The starting design was an antibody Fv whose heavy chain (HC) and light chain (LC) met over a helical patch on the sulfurtransferase complex subunit TusB from a Xanthomonadales bacterium.

Target sequence: MATLHQLLSSDPRAAADCAALLVAGDEVLLVDAGVEMLGATGSLETLRHLVSDHRVHALRADVVARGLAWHAEQHAVALLSDRDWVDRVRAHQRVISWR

Starting design: VH: QVQLVQSGSEVKKPGASVTVSCKASGYTFTIYGIHWVRQAPGQGLEWIGWIAVFNGETNYGQKFEDRVSMTRETSISTAYMELRSLRSDDTAVYYCLTTSFDDENAKTYWGQGTLVTVSS VL: DIQMTQSPSTLSASVGDRVTITCRASQTVDDFLAWYQQKPGKAPNILIYKASNLQNGVPARFSGGGSGTEFTLTISGLQPDDFATYYCQQSKQKPATFGQGTKVEIK

Computed backbone of the complex, before any changes:
Amino acid sequence: MATLHQLLSSDPRAAADCAALLVAGDEVLLVDAGVEMLGATGSLETLRHLVSDHRVHALRADVVARGLAWHAEQHAVALLSDRDWVDRVRAHQRVISWR
Amino acid sequence: QVQLVQSGSEVKKPGASVTVSCKASGYTFTIYGIHWVRQAPGQGLEWIGWIAVFNGETNYGQKFEDRVSMTRETSISTAYMELRSLRSDDTAVYYCLTTSFDDENAKTYWGQGTLVTVSS
Amino acid sequence: DIQMTQSPSTLSASVGDRVTITCRASQTVDDFLAWYQQKPGKAPNILIYKASNLQNGVPARFSGGGSGTEFTLTISGLQPDDFATYYCQQSKQKPATFGQGTKVEIK
């Protein structure tokens, strides 16, 4: 796993900028307000290929705080615990955050 | 490799309760929820409800809300569905299912089904 | 609740035929629509998720189409293994309702 991309907002421009830099082996993690991409007013369209490949995840604490567990299920987006998140950061060569 | 193994068939009288268990293996149990679905003999599929494994949050179909409880025990990777005040029209095969993460795409895995027969 | 209506309820077909099953929703479900295959005495298996995405391991002769309120499942070149009952299911909103099913029978 080369780069872990963290999306911190649901701004479509942040997602598009992230998508433009993705390479094979990269993962995306929705954190903080970024989990709102799962909701009724959000969109995962710019990341559809990674969603289909199950390389988009969301931080469980942030999803639960916003009542988005069902939405994550609809999108087939796995939820990571805080420990899982730390392990993913340690496992990647690089972490990039997008706002 | 993902398996959902359900408890065995049950015969119950009207007014009784039944609990069906669903033991998961081959994936991290807490990542996705568990759905429960039933199928009466010769009939179609009917969604009963869903449980978020990681915190126990539930959502039930309105038809079942007063009679169903869904729980889980994460230490043994097992989900439970209890249906109370059984009626003869609750006779059905009850399934658990999950959408589990894998390397390529989401997969939906179904348990083998548990026949619950309600008769006097 | 969102009602899902399949047509036809039963169809007779021969090996090699192209068959199409339609699923209609009582209100938009966007693309949150899945197709399942069920053989007698067995649990259903998913074929298609999110309207048109073929589940890994499912033969390419299966395809899904549509969005909003109208969806199709198409089997191109029906095989003996494909004689089964097919269900659509929406997951846009709870309860995640199923269509009533379409039985595909050998002619």

All structures and binding outcomes here were predicted in silico, not measured. Numbering is sequential along each chain, not by an antibody scheme.

Target W70 lay against HC H35, W47 and W50 and LC K94. HC H35 also hydrogen-bonded to target E73, while HC F54 covered target R60, V64 and A69. Farther along the helix, LC F32 rested on target Q74 and H75, and LC S91 and K92 made backbone hydrogen bonds to that Q74. Each step mutated the current lead, the best design up to that point.

Step 1, HC W50L, scored below the starting design. The tryptophan in CDR-H2 had lain across target A69 and W70, and with leucine there the Fv could not be placed reliably. Leucine is hydrophobic too, but probably lacked the broad, flat surface needed to cover both residues. The tryptophan stayed.

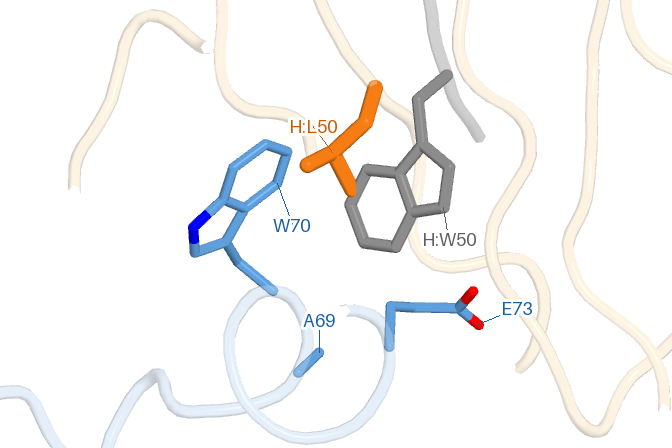
HC W50L near target A69, W70 and E73, with the old side chain in gray, the new one in orange and target residues in blue. Here and below, any dashes link polar atoms that lie close in one sampled model; the discussion ignores those that don't recur across predictions.

Step 2 paired HC A52E with HC A106V and scored above the starting design. HC A52 had made no consistent contact, whereas the longer glutamate reached target A69, presumably through its methylene groups. In CDR-H3, HC A106 had grazed target H54, and valine grazed target A76 as well. Elsewhere, HC T99 gained packing and a hydrogen bond with target E73. The larger side chains may have filled spare room, though their contributions could not be separated. Both were carried into the current lead.

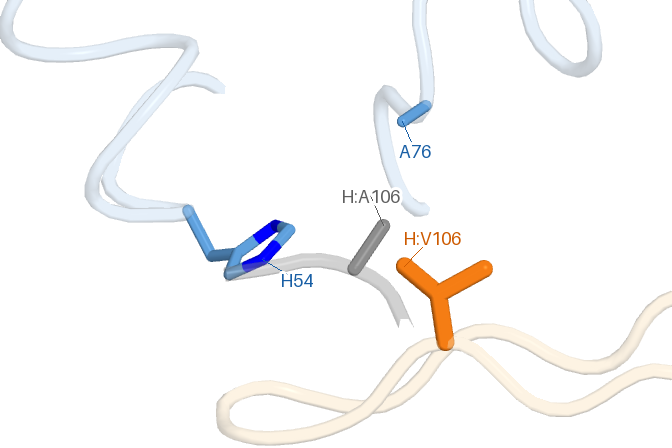
HC A106V beside target H54 and A76.

In step 3, HC E52Y with LC K50I scored far below the current lead and was dropped. HC E52 had contacted target A69 and LC K50 had leaned on target H75, but the variant had no dependable pose. A bulky ring may have crowded the helix, or branched isoleucine may have lacked lysine's reach.

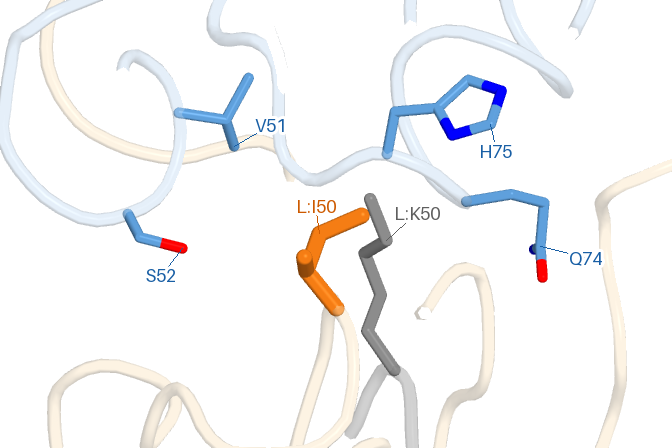
LC K50I with target V51, S52, Q74 and H75.

HC E52N and LC P95S, combined in step 4, also scored far below the current lead, and again the placement was uncertain. Asparagine is shorter than glutamate and may have fallen short of target A69. LC P95 had no stable target contact, but proline restricts the backbone and may have held CDR-L3 in shape. Either mutation could have been responsible, and neither was kept.

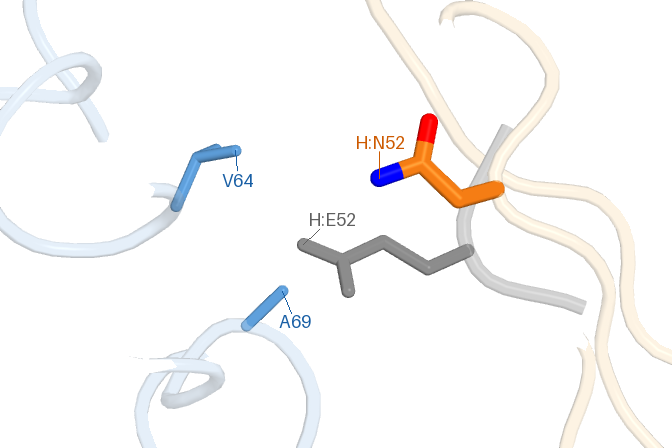
HC E52N near target V64 and A69, with the variant laid onto the earlier design's pose.

Step 5 introduced HC W50Q, which scored below the current lead. Glutamine still touched target W70 but gave up target A69. Although HC F54 picked up that alanine, HC T99 lost its packing and hydrogen bond with target E73, and LC Y49 lost target A76. With both a nonpolar and a polar replacement faring worse, the large aromatic ring itself seemed to matter, perhaps by seating the neighboring loops.

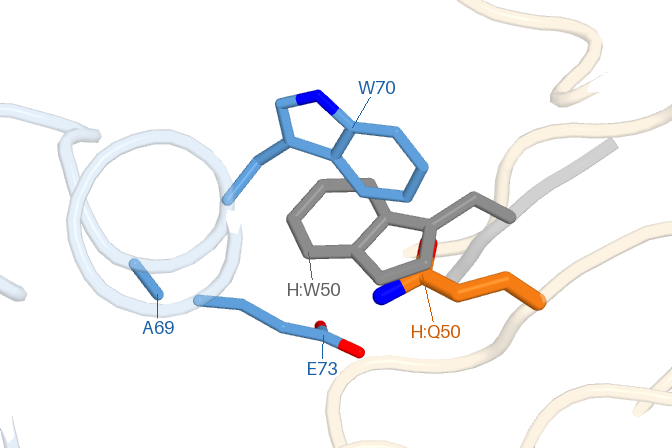
HC W50Q with target A69, W70 and E73.

Step 6 combined HC N55Y, LC K92Y and LC K94D, and the result scored far below the current lead. Of the original residues, only LC K94 had held a steady contact in that lead, against target W70. No reliable pose emerged afterward. Lysine can lay its long chain and positive charge along an indole ring, a role that short, negative aspartate suits poorly, but the new tyrosines could also have interfered. All three were discarded.

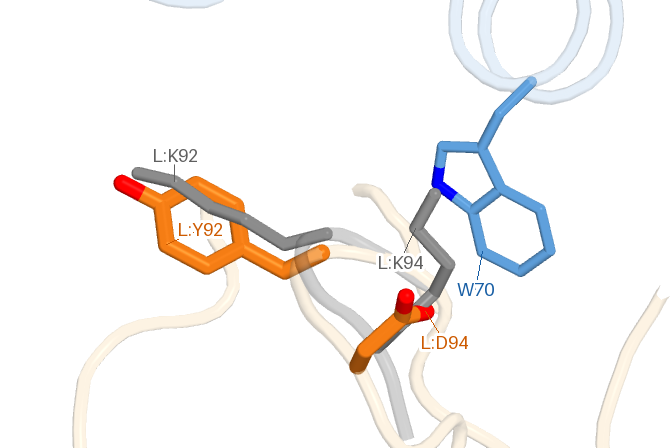
LC K94D and K92Y near target W70, with the variant laid onto the earlier design's pose.

HC D103S, in step 7, scored about level with the current lead. The aspartate had formed a hydrogen bond to target H57, on a strand, and a salt bridge with target R88. Serine merely brushed those residues and target H54. Polar pairs must shed water to form, which may explain why losing them cost so little. The aspartate remained.

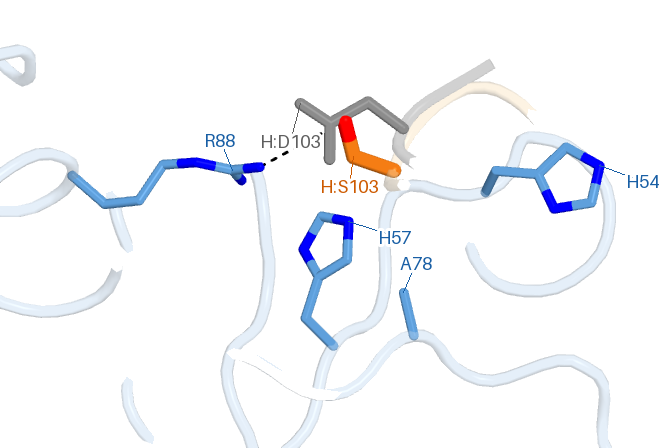
HC D103S among target H54, H57, A78 and R88.

Step 8, LC K94Q, left the score essentially unchanged and was not adopted. Glutamine lay against target W70 as lysine had. This suggested that a fairly long, flexible side chain was enough at this CDR-L3 position, with or without a positive charge.

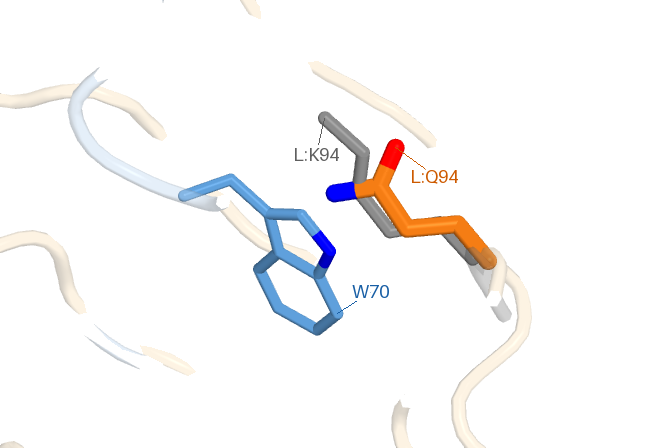
LC K94Q beside target W70.

With HC F101I, step 9 scored above the current lead and replaced it. Both side chains packed from CDR-H3 against target E73, A76 and A78, where the helix gives way to a loop. The contacts therefore did not explain the gain, although the smaller, branched isoleucine may have fitted that contour more comfortably.

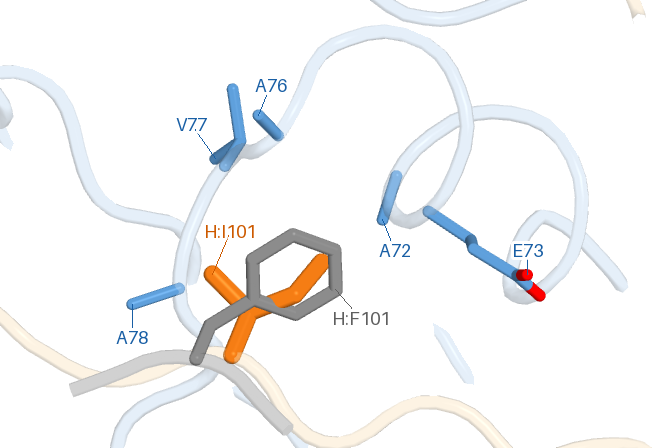
HC F101I with target A72, E73, A76, V77 and A78.

Step 10 made HC N105G, which scored above the current lead and was kept. Asparagine had no lasting contact, and glycine only skimmed target H54, but neighboring HC V106 now settled against target A76. Glycine allows backbone angles that other residues resist, so the benefit plausibly came from letting CDR-H3 adjust.

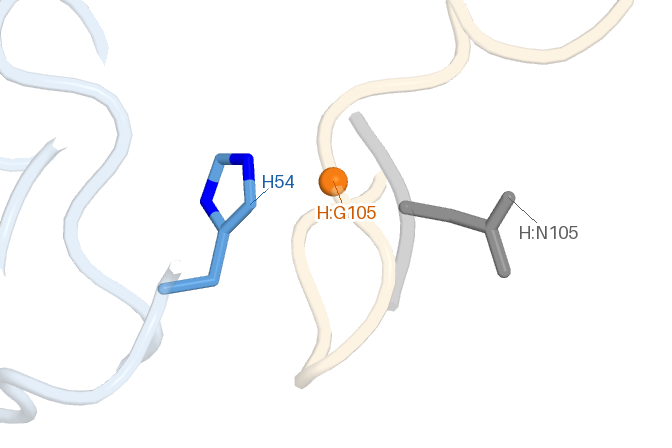
HC N105G near target H54.

In step 11, HC V106T scored about the same as the current lead. Threonine has nearly the shape of valine, with a hydroxyl in place of a methyl, and it preserved the contact with target A76. Shape appeared to count for more than polarity here. Valine was retained.

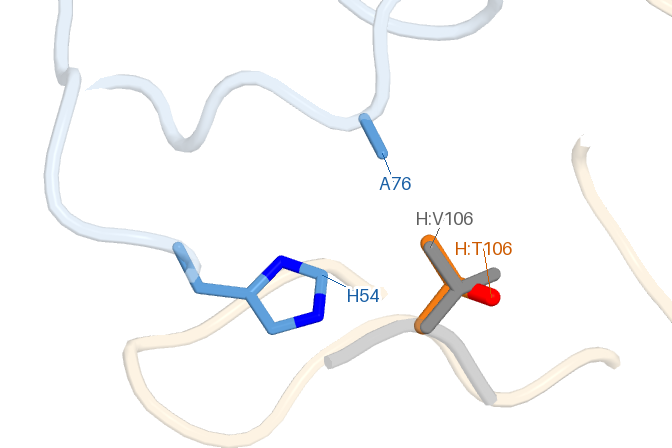
HC V106T beside target H54 and A76.

Step 12 brought together HC I31Y, HC T99K and LC K94R, and scored above the current lead. In CDR-H1, tyrosine kept isoleucine's packing against target R60 and added a backbone hydrogen bond to it. HC K99 still lay against target E73 but lacked threonine's hydrogen bond; its positive charge may have suited the glutamate, though no salt bridge appeared. LC R94 stayed on target W70, where a flat guanidinium group could complement the ring. No mutation could be credited alone, and all three went forward.

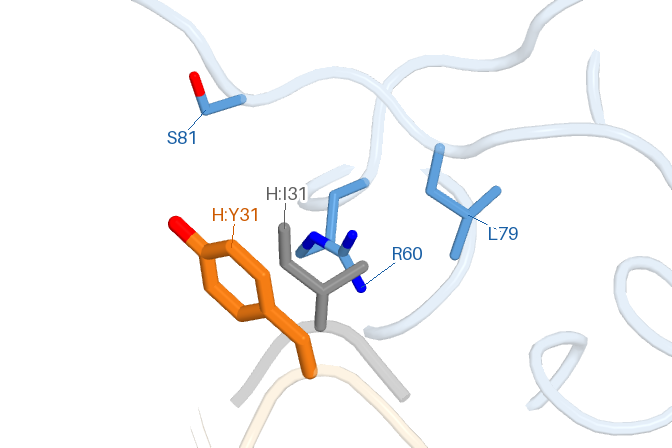
HC I31Y with target R60, L79 and S81.

LC R94P, in step 13, scored far below the current lead and was rejected. Proline still touched target W70, but the Fv took up a different pose. Lysine, glutamine and arginine had all been accommodated here, so proline's short ring and constrained backbone probably altered how CDR-L3 met the helix.

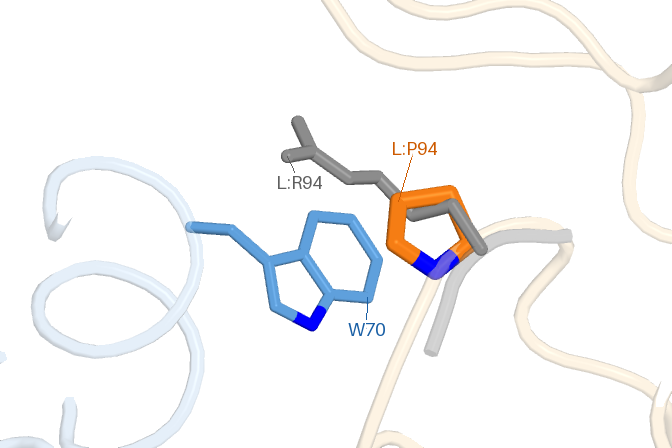
LC R94P beside target W70, with the old binder laid onto the new pose.

Step 14 coupled HC F54E with LC R94K, and the pair scored far below the current lead. The restored lysine kept its contact with target W70. HC F54 had rested on target V64, whereas glutamate packed against target R60 and formed a salt bridge with it. The pose shifted and HC E52 also bridged to that arginine, while HC Y31 lost its hold on it and HC K99 left target E73. The new charge pairs apparently did not repay what was displaced, and the current lead stood.

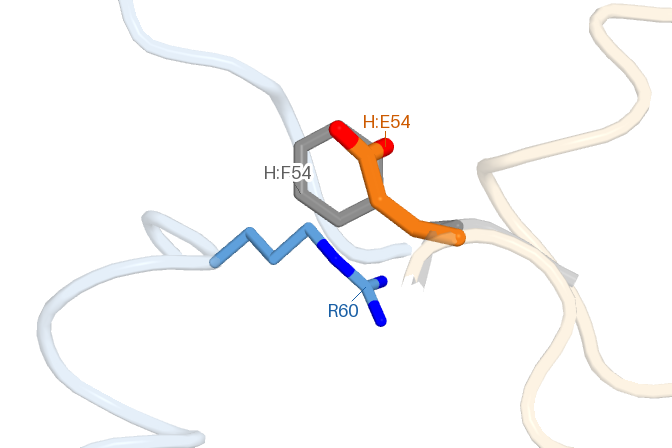
HC F54E from the paired mutations near target R60, with the old binder laid onto the new pose.

Step 15 made HC F54E alone, and it too scored far below the current lead. Glutamate again traded target V64 for target R60, and the pose moved. HC T30 gained a backbone hydrogen bond to the arginine, while HC Y31 left it to pack against target A78 and bond backbone to backbone with target L79. HC E52 lost target A69. This mutation was thus sufficient for a large drop, probably because the phenyl ring's hydrophobic contact had helped to orient the Fv.

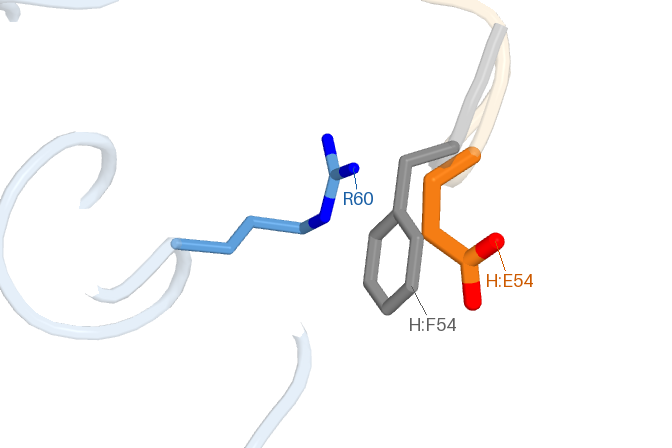
HC F54E alone near target R60, with the old binder laid onto the new pose.

The best design overall came from step 12. It carried HC I31Y, A52E, T99K, F101I, N105G and A106V together with LC K94R, scored far above the starting design, and had a confidently predicted interface.

Final design: VH: QVQLVQSGSEVKKPGASVTVSCKASGYTFTYYGIHWVRQAPGQGLEWIGWIEVFNGETNYGQKFEDRVSMTRETSISTAYMELRSLRSDDTAVYYCLTKSIDDEGVKTYWGQGTLVTVSS VL: DIQMTQSPSTLSASVGDRVTITCRASQTVDDFLAWYQQKPGKAPNILIYKASNLQNGVPARFSGGGSGTEFTLTISGLQPDDFATYYCQQSKQRPATFGQGTKVEIK

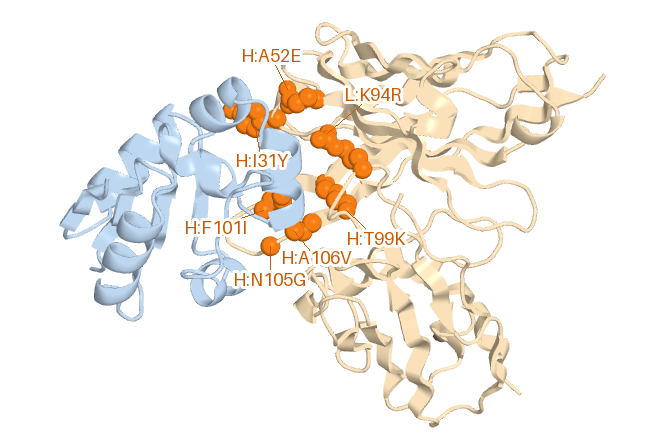
The whole final complex, with the target in pale blue, the binder in pale orange and side chains that differ from the start as orange spheres.

Against this target, the predictions favored a binder that enclosed target W70 with HC H35, W47 and W50 and LC R94 and A96. Tryptophan was preferred at HC 50 and a long, flexible side chain at LC 94. Beside this core, they favored hydrophobic phenylalanine at HC 54 against target V64. Glutamate at HC 52 on target A69, tyrosine at HC 31 on target R60 and lysine at HC 99 on target E73 belonged to favored combinations, but were never tested singly. LC F32, Y49, K50 and S91 completed the interface around target H54 and Q74 to A76.

Along the target loop from A76 to A78, the predictions favored compact, branched side chains, isoleucine at HC 101 and valine or threonine at HC 106, with glycine at HC 105. The salt bridge from HC D103 appeared dispensable. They disfavored smaller residues at HC 50, proline at LC 94 and glutamate at HC 54, as well as the combinations that replaced HC E52 or put aspartate at LC 94. Predicted binding depended more on preserving close packing and the overall pose than on adding charge pairs.